# Designing a minibinder for a Neobacillus regulator

The target is a helix-turn-helix transcriptional regulator from Neobacillus, or possibly one domain of it. The site is a mostly helical surface formed by its N-terminal segment and C-terminal helices. An 86-residue minibinder meets it with its second and third helices.

Target sequence: MDYYSHLDFGKALKKLRKERNLSQEKLADLSGLDRSYISILERNLKLPSLYTILALATGLGIKASEFIMEMEKIQYLIE

Starting binder: SLEALVEVFLENRRSPPSSPEAYRDFKKSMPELLDALEEAASSSSSSASEAEEDEANRLFRRLLASFIRAMVAYKRAERERRERES

Folding the sequences together gives this model.
Amino acid sequence: MDYYSHLDFGKALKKLRKERNLSQEKLADLSGLDRSYISILERNLKLPSLYTILALATGLGIKASEFIMEMEKIQYLIE
Amino acid sequence: SLEALVEVFLENRRSPPSSPEAYRDFKKSMPELLDALEEAASSSSSSASEAEEDEANRLFRRLLASFIRAMVAYKRAERERRERES
Repeated sequence: MDYYSHLDFGKALKKLRKERNLSQEKLADLSGLDRSYISILERNLKLPSLYTILALATGLGIKASEFIMEMEKIQYLIE
Repeated sequence: SLEALVEVFLENRRSPPSSPEAYRDFKKSMPELLDALEEAASSSSSSASEAEEDEANRLFRRLLASFIRAMVAYKRAERERRERES
């Protein structure tokens, strides 16, 4: 199944990060993640786990559900 | 249980939403389930195991796949309806 090819996790993550004026390194610090892993996620090379989504959401100051809904909104705007 | 809640949600969404109202209702349900998964993951602090964390991740991936599939199907059907009407 190739469901994830239609939903750009990396684009949503990058948009949310840049709106908050955070570097990949600063977001990693706030999320307790590695900067290289954030780079991998923004390039859509891996899908985040639930716990990774929770960590990113904490670093961004939003809920995991808000992260997922933001991905849906981005797909709409591009199309 | 959390698994039971997810199974009920998935059974109620076997067919992709085909109308704006159905899609809107689907989008309302997804955040509630994700919040429940997040709460369950947080509240199992003293007795949580790697197996419980793995199950939460499995349920999350199933929900996410269902959400993506529904979104894609709805947007495709909407585009096709517009083409037939024009």

Nothing here is measured in a laboratory: every structure is computed, and every outcome is a prediction drawn from the modelled interface. Each mutant is compared with the parent sequence, meaning the best design so far. Mutations are always in the binder.

## The third helix and the middle of the interface

Q: If a mutant with Met71 to Thr and Lys75 to Met were built, would it bind better than the parent sequence?

A: Probably not; it is predicted to fall short. Binder Met71 rests against target Leu7, Glu72 and Gln75, while Lys75 only grazes target Gln75 and Tyr76. The mutant cannot be placed reliably, so its contacts are unknown. Short, branched Thr may lack the reach of Met, but neither mutation is tested alone.

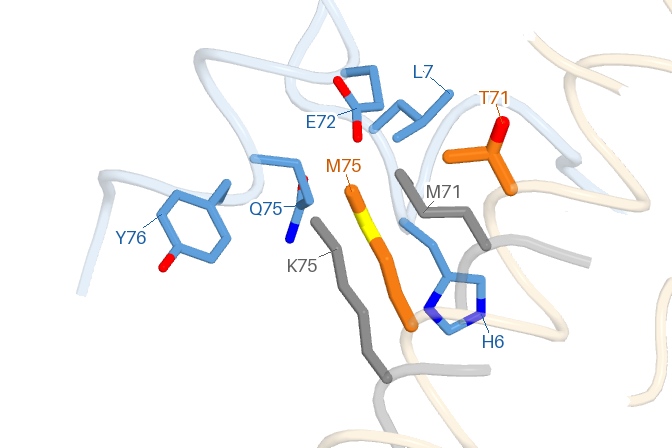
Lys75 to Met and Met71 to Thr near target Leu7, Glu72, Gln75 and Tyr76, with old side chains gray, new ones orange and target residues blue. Dashes in these pictures mark polar contacts in a single prediction; only those that persist from model to model count as bonds in the text.

Q: Do Ser42 to Arg and Ile68 to Ser improve affinity?

A: Yes, predicted affinity improves. Binder Ser42 has no lasting contact, whereas Arg lies against target Leu54 and hydrogen bonds to its backbone and to Thr58. Ser68 keeps Ile's contact with target Leu7 but gives up packing against Tyr3 and Tyr4. Binder Glu38 also gains a hydrogen bond to the target's Ala64 backbone, and binder Leu64 meets target Tyr3. Arg's reach plausibly helps, though the credit cannot be divided. Both mutations enter the parent sequence.

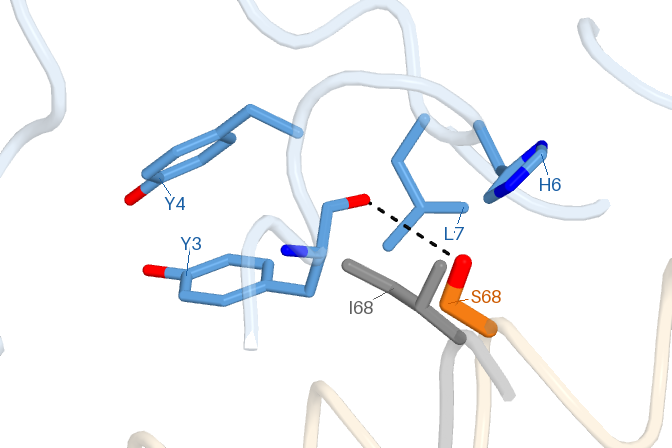
Ile68 to Ser beside target Tyr3, Tyr4, His6 and Leu7.

Q: Is it correct that Glu38 to Lys with Arg61 to His outperforms the parent sequence?

A: No, it is predicted to underperform badly. Binder Glu38 touches target Leu54 and bonds to the Ala64 backbone, and binder Arg61 leans on target Tyr3. No dependable arrangement emerges for the mutant. Lys cannot accept a hydrogen bond as Glu does, and His is shorter than Arg, so either could be responsible.

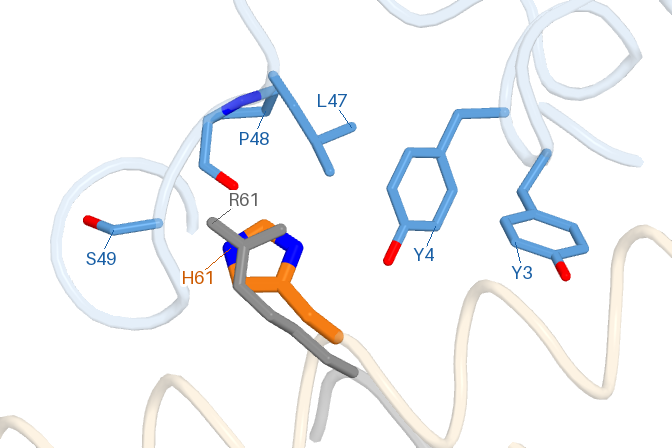
Arg61 to His near target Tyr3, Tyr4 and Ser49.

## The second helix and its neighbors

Q: Would Ala41 to Gly beat the parent sequence?

A: Probably not; predicted binding is weaker. The methyl group of binder Ala41 sits against target Tyr51, which Gly hardly reaches. Gly also tends to loosen helices, which may matter as much as the contact.

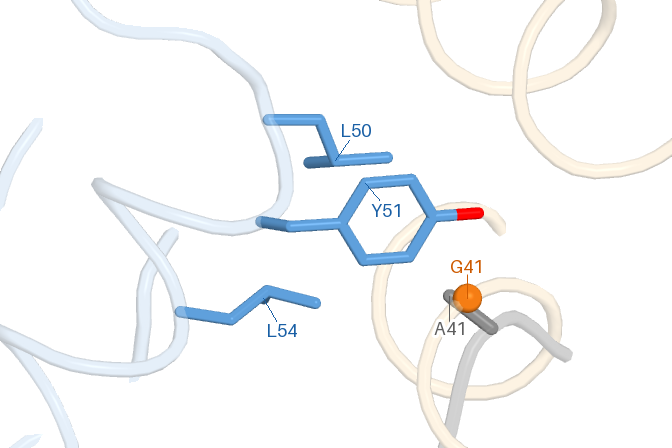
Ala41 to Gly beside target Leu50, Tyr51 and Leu54.

Q: Can you tell me whether Lys27 to Gln improves affinity?

A: Predicted affinity holds steady. Binder Lys27 touches target Met69 and Glu72, forming a salt bridge with the latter. Gln keeps the Met69 contact and offers Glu72 a hydrogen bond, while binder Tyr74 picks up target Tyr76. A positive charge seems dispensable here.

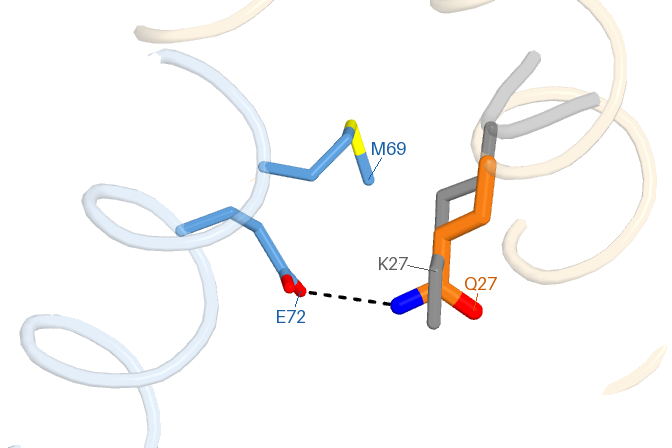
Lys27 to Gln beside target Met69 and Glu72.

Q: Does Lys27 to Arg outperform the parent sequence?

A: No, the two are modelled as on par. Arg preserves the salt bridge to target Glu72 but lets go of Met69, and binder Ala41 loses target Tyr51. Exchanging one long, positive side chain for another apparently offers no advantage.

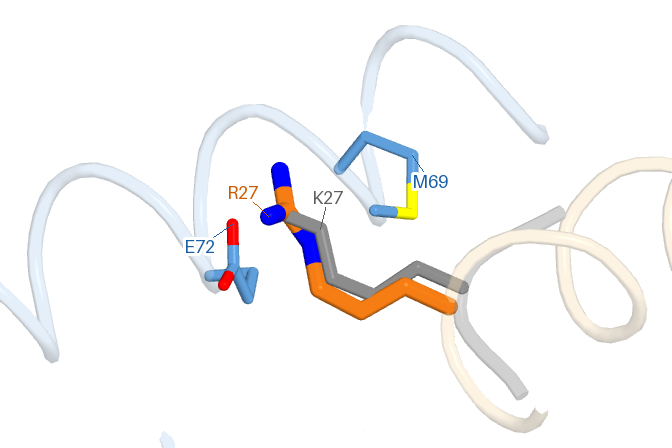
Lys27 to Arg beside target Met69 and Glu72.

Q: Suppose Pro31 to Leu were made: would it bind better?

A: Most likely yes, according to the prediction. Binder Pro31 contacts target Met69, while Leu covers both Met69 and Ser65. Binder Lys27 stops packing against target Met69 and Glu72 but keeps its salt bridge. Leu probably supplies more nonpolar surface, and it suits a helix better than Pro. It joins the parent sequence.

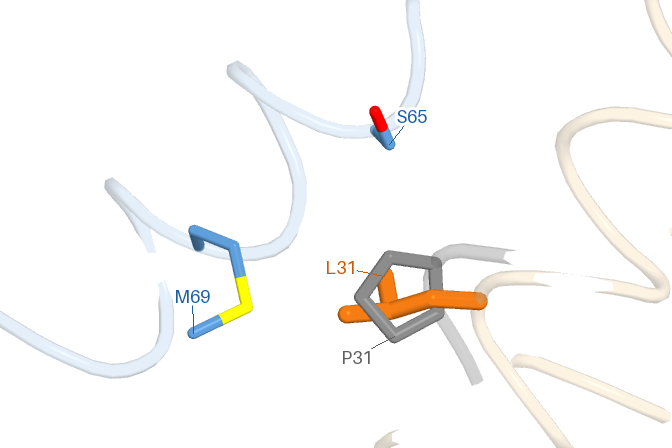
Pro31 to Leu beside target Ser65 and Met69.

Q: Is affinity improved by Arg42 to Gln with Glu53 to Asp?

A: No, predicted affinity drops. Binder Gln42 loses Arg's hold on target Leu54 and Thr58, and Asp53 loses Glu's contact with target Tyr51. Binder Asp54 takes up Tyr51 and binder Tyr23 settles against target Glu72, but binder Leu37 leaves target Leu50. Both replacements are shorter, suggesting that reach matters at one or both positions.

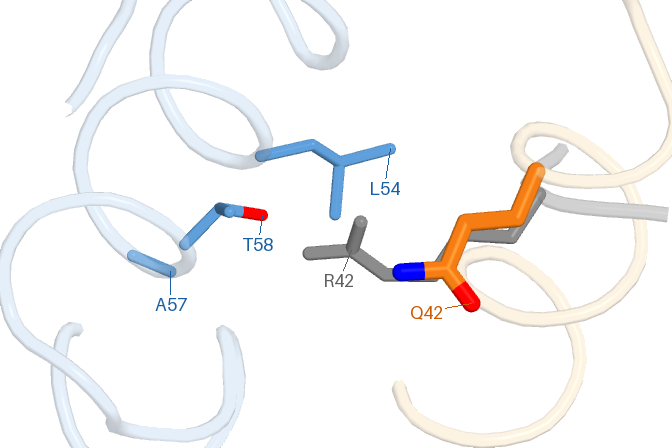
Arg42 to Gln near target Leu54, Ala57 and Thr58.

Q: Would it be fair to say that Tyr23 to Trp with Leu31 to Ile outperforms the parent sequence?

A: No, expected performance is level. Binder Trp23 lies against target Glu72 where Tyr made a hydrogen bond. Ile31 covers target Ser65 and Met69 just as Leu does, so either nonpolar shape seems acceptable.

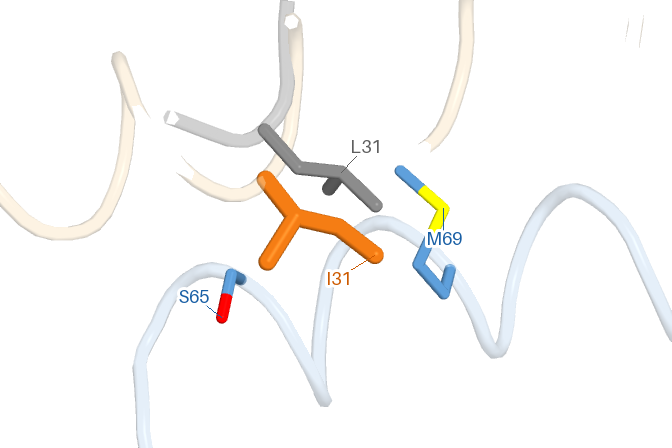
Leu31 to Ile beside target Ser65 and Met69.

## Around the rim

Q: If Val72 to Ile were built, would it come out ahead?

A: Probably not; they are predicted to be even. Both binder side chains touch target His6, so the extra carbon finds no new partner. Added packing of binder Tyr23 and Lys27 against target Glu72 brings no evident benefit.

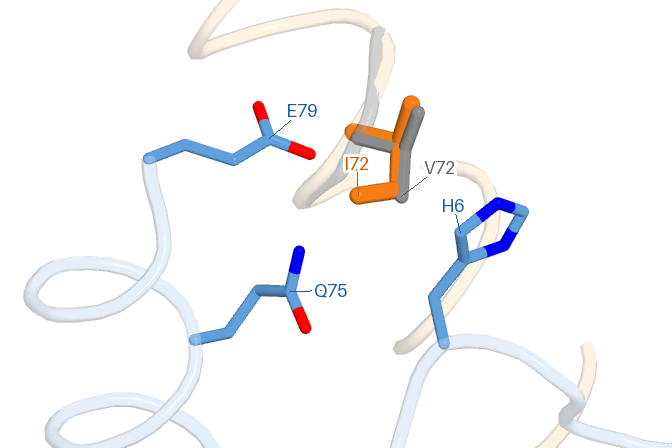
Val72 to Ile near target His6, Gln75 and Glu79.

Q: Do Lys27 to Leu and Ala56 to Leu raise affinity?

A: Yes, computed affinity rises. Binder Leu27 trades the salt bridge to target Glu72 for packing against Met69. Binder Ala56 rests on target Tyr51, whereas Leu56 merely brushes Leu50 and Tyr51. Elsewhere, binder Tyr23 and Lys75 gain contacts with target Glu72, and binder Ala65 with target Tyr3, while binder Leu37 and Met71 lose target Leu50 and Leu7, respectively. Nonpolar cover for Met69 may help, but neither mutation is isolated. The parent sequence takes both.

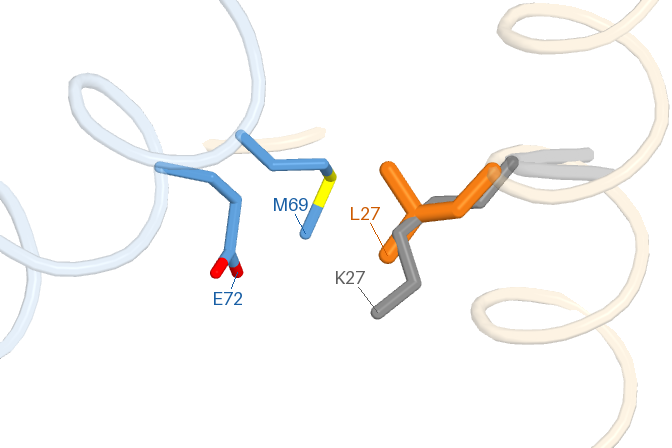
Lys27 to Leu beside target Met69 and Glu72.

Q: Is it correct that Ser45 to Leu binds better than the parent sequence?

A: No, predicted binding is comparable. Binder Ser45, in a loop, has no persistent partner. Leu reaches target Tyr51, but binder Leu34 loses target Ser65, and the two changes may offset each other.

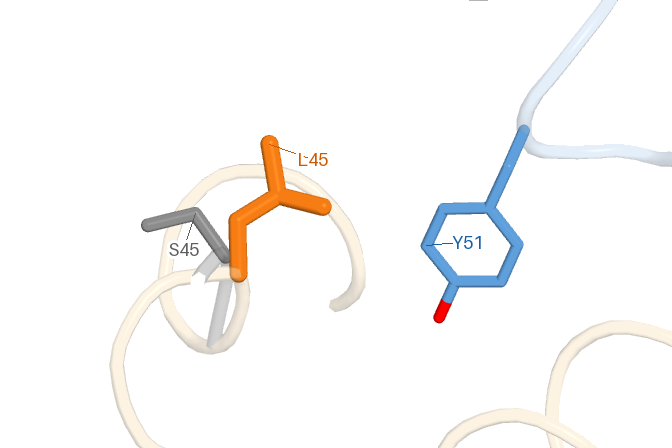
Ser45 to Leu beside target Tyr51.

Q: Would a mutant with Ala22 to Gly and Glu55 to Arg have the edge?

A: Probably not; the prediction is a tie. Neither binder position keeps a contact with the target before or after, which likely explains the indifference. Binder Leu37 regains target Leu50 without apparent effect.

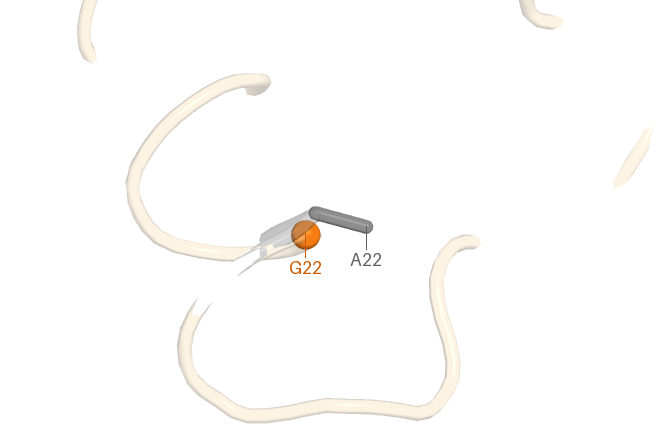
Ala22 to Gly, with no target residue close enough to draw.

## Across both helices

Q: Does pairing Phe60 to Leu with Phe67 to Asn improve affinity?

A: No, predicted affinity drops steeply. Binder Phe60 lies against target Ser49, Leu50, Ile53 and Ile68, and binder Phe67 against target Leu7, Ile68 and Glu72. The mutant's placement is too uncertain to read contacts from. Smaller Leu and polar Asn presumably cover this largely nonpolar surface poorly, though their separate costs are unknown.

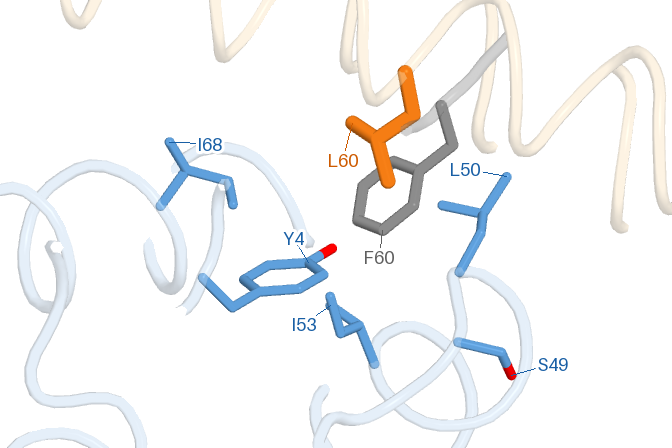
Phe60 to Leu among target Tyr4, Ser49, Leu50, Ile53 and Ile68.

Q: Can Leu34 to Gly with Lys75 to Thr be said to outperform the parent sequence?

A: No, it is expected to bind far more weakly. Binder Gly34 abandons Leu's contacts with target Ser65 and Ile68. Thr75 still touches target Tyr76 but loses Lys's salt bridge and backbone hydrogen bond to Glu72. Target Ile68 gains binder Leu31 and loses binder Phe60. A packing gap, a looser helix and the missing charge could all contribute.

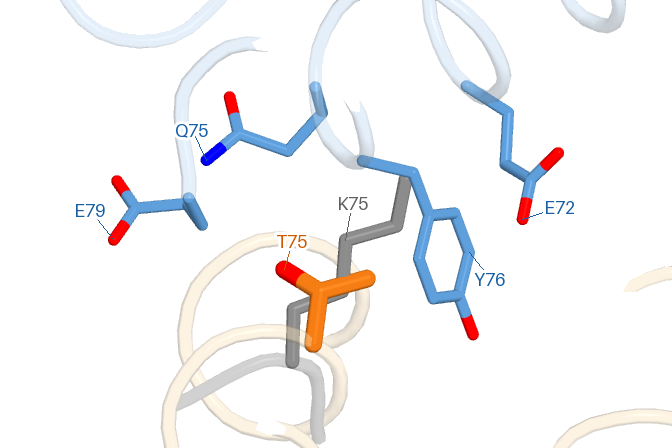
Lys75 to Thr near target Glu72, Gln75, Tyr76 and Glu79.

Q: If Glu32 to Arg were made, would it beat the parent sequence?

A: Probably not; modelled binding is about equal. Neither side chain at binder position 32 engages the target consistently, so reversing the charge probably goes unfelt.

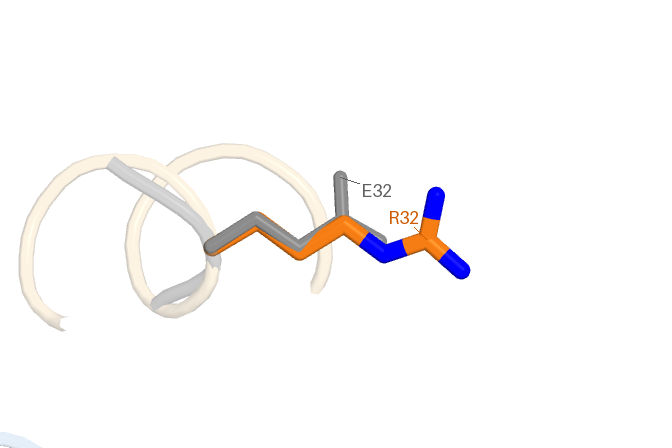
Glu32 to Arg, with no target residue near enough to show.

## What this target wants

The best design carries Lys27 to Leu, Pro31 to Leu, Ser42 to Arg, Ala56 to Leu and Ile68 to Ser. It is predicted to bind far better than the start, with a confidently modelled interface.

Final binder: SLEALVEVFLENRRSPPSSPEAYRDFLKSMLELLDALEEAARSSSSSASEAEEDELNRLFRRLLASFSRAMVAYKRAERERRERES

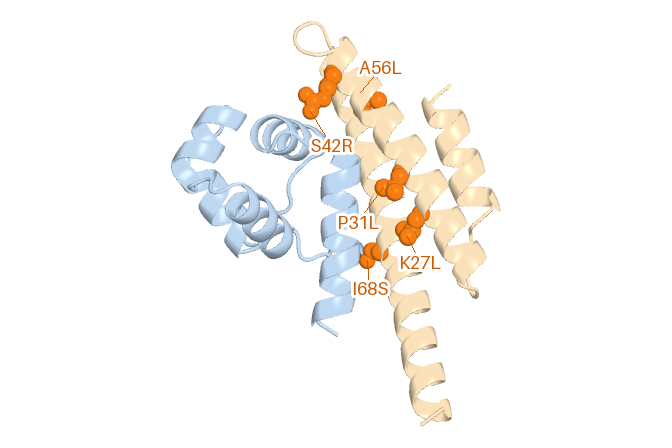
The final complex, with the target pale blue, the binder pale orange and side chains that differ from the start as orange spheres.

The predictions favor a nonpolar center: binder Phe60, Phe67 and Leu34 around target Ile68, Leu27 and Leu31 over target Met69, and Met71 reaching target Glu72 and Gln75. Position 31 also appears to accept Ile, and small Ser is accommodated at 68.

Around that center, they favor long polar side chains: binder Arg42 toward target Leu54 and Thr58, Glu38 toward the target's Ala64 backbone, and Lys75 toward target Glu72. Binder Ala41 and Glu53 rest against target Tyr51. Most of these preferences come from paired mutations, so individual contributions remain uncertain.

The predictions argue against Gly in the contacting face of the second helix, shrinking the two Phe residues together, and shortening Arg42 and Glu53 together. Reversing the charge at 38 is also suspect. They show little to gain from the mutations tried at binder positions 22, 32, 45, 55 and 72.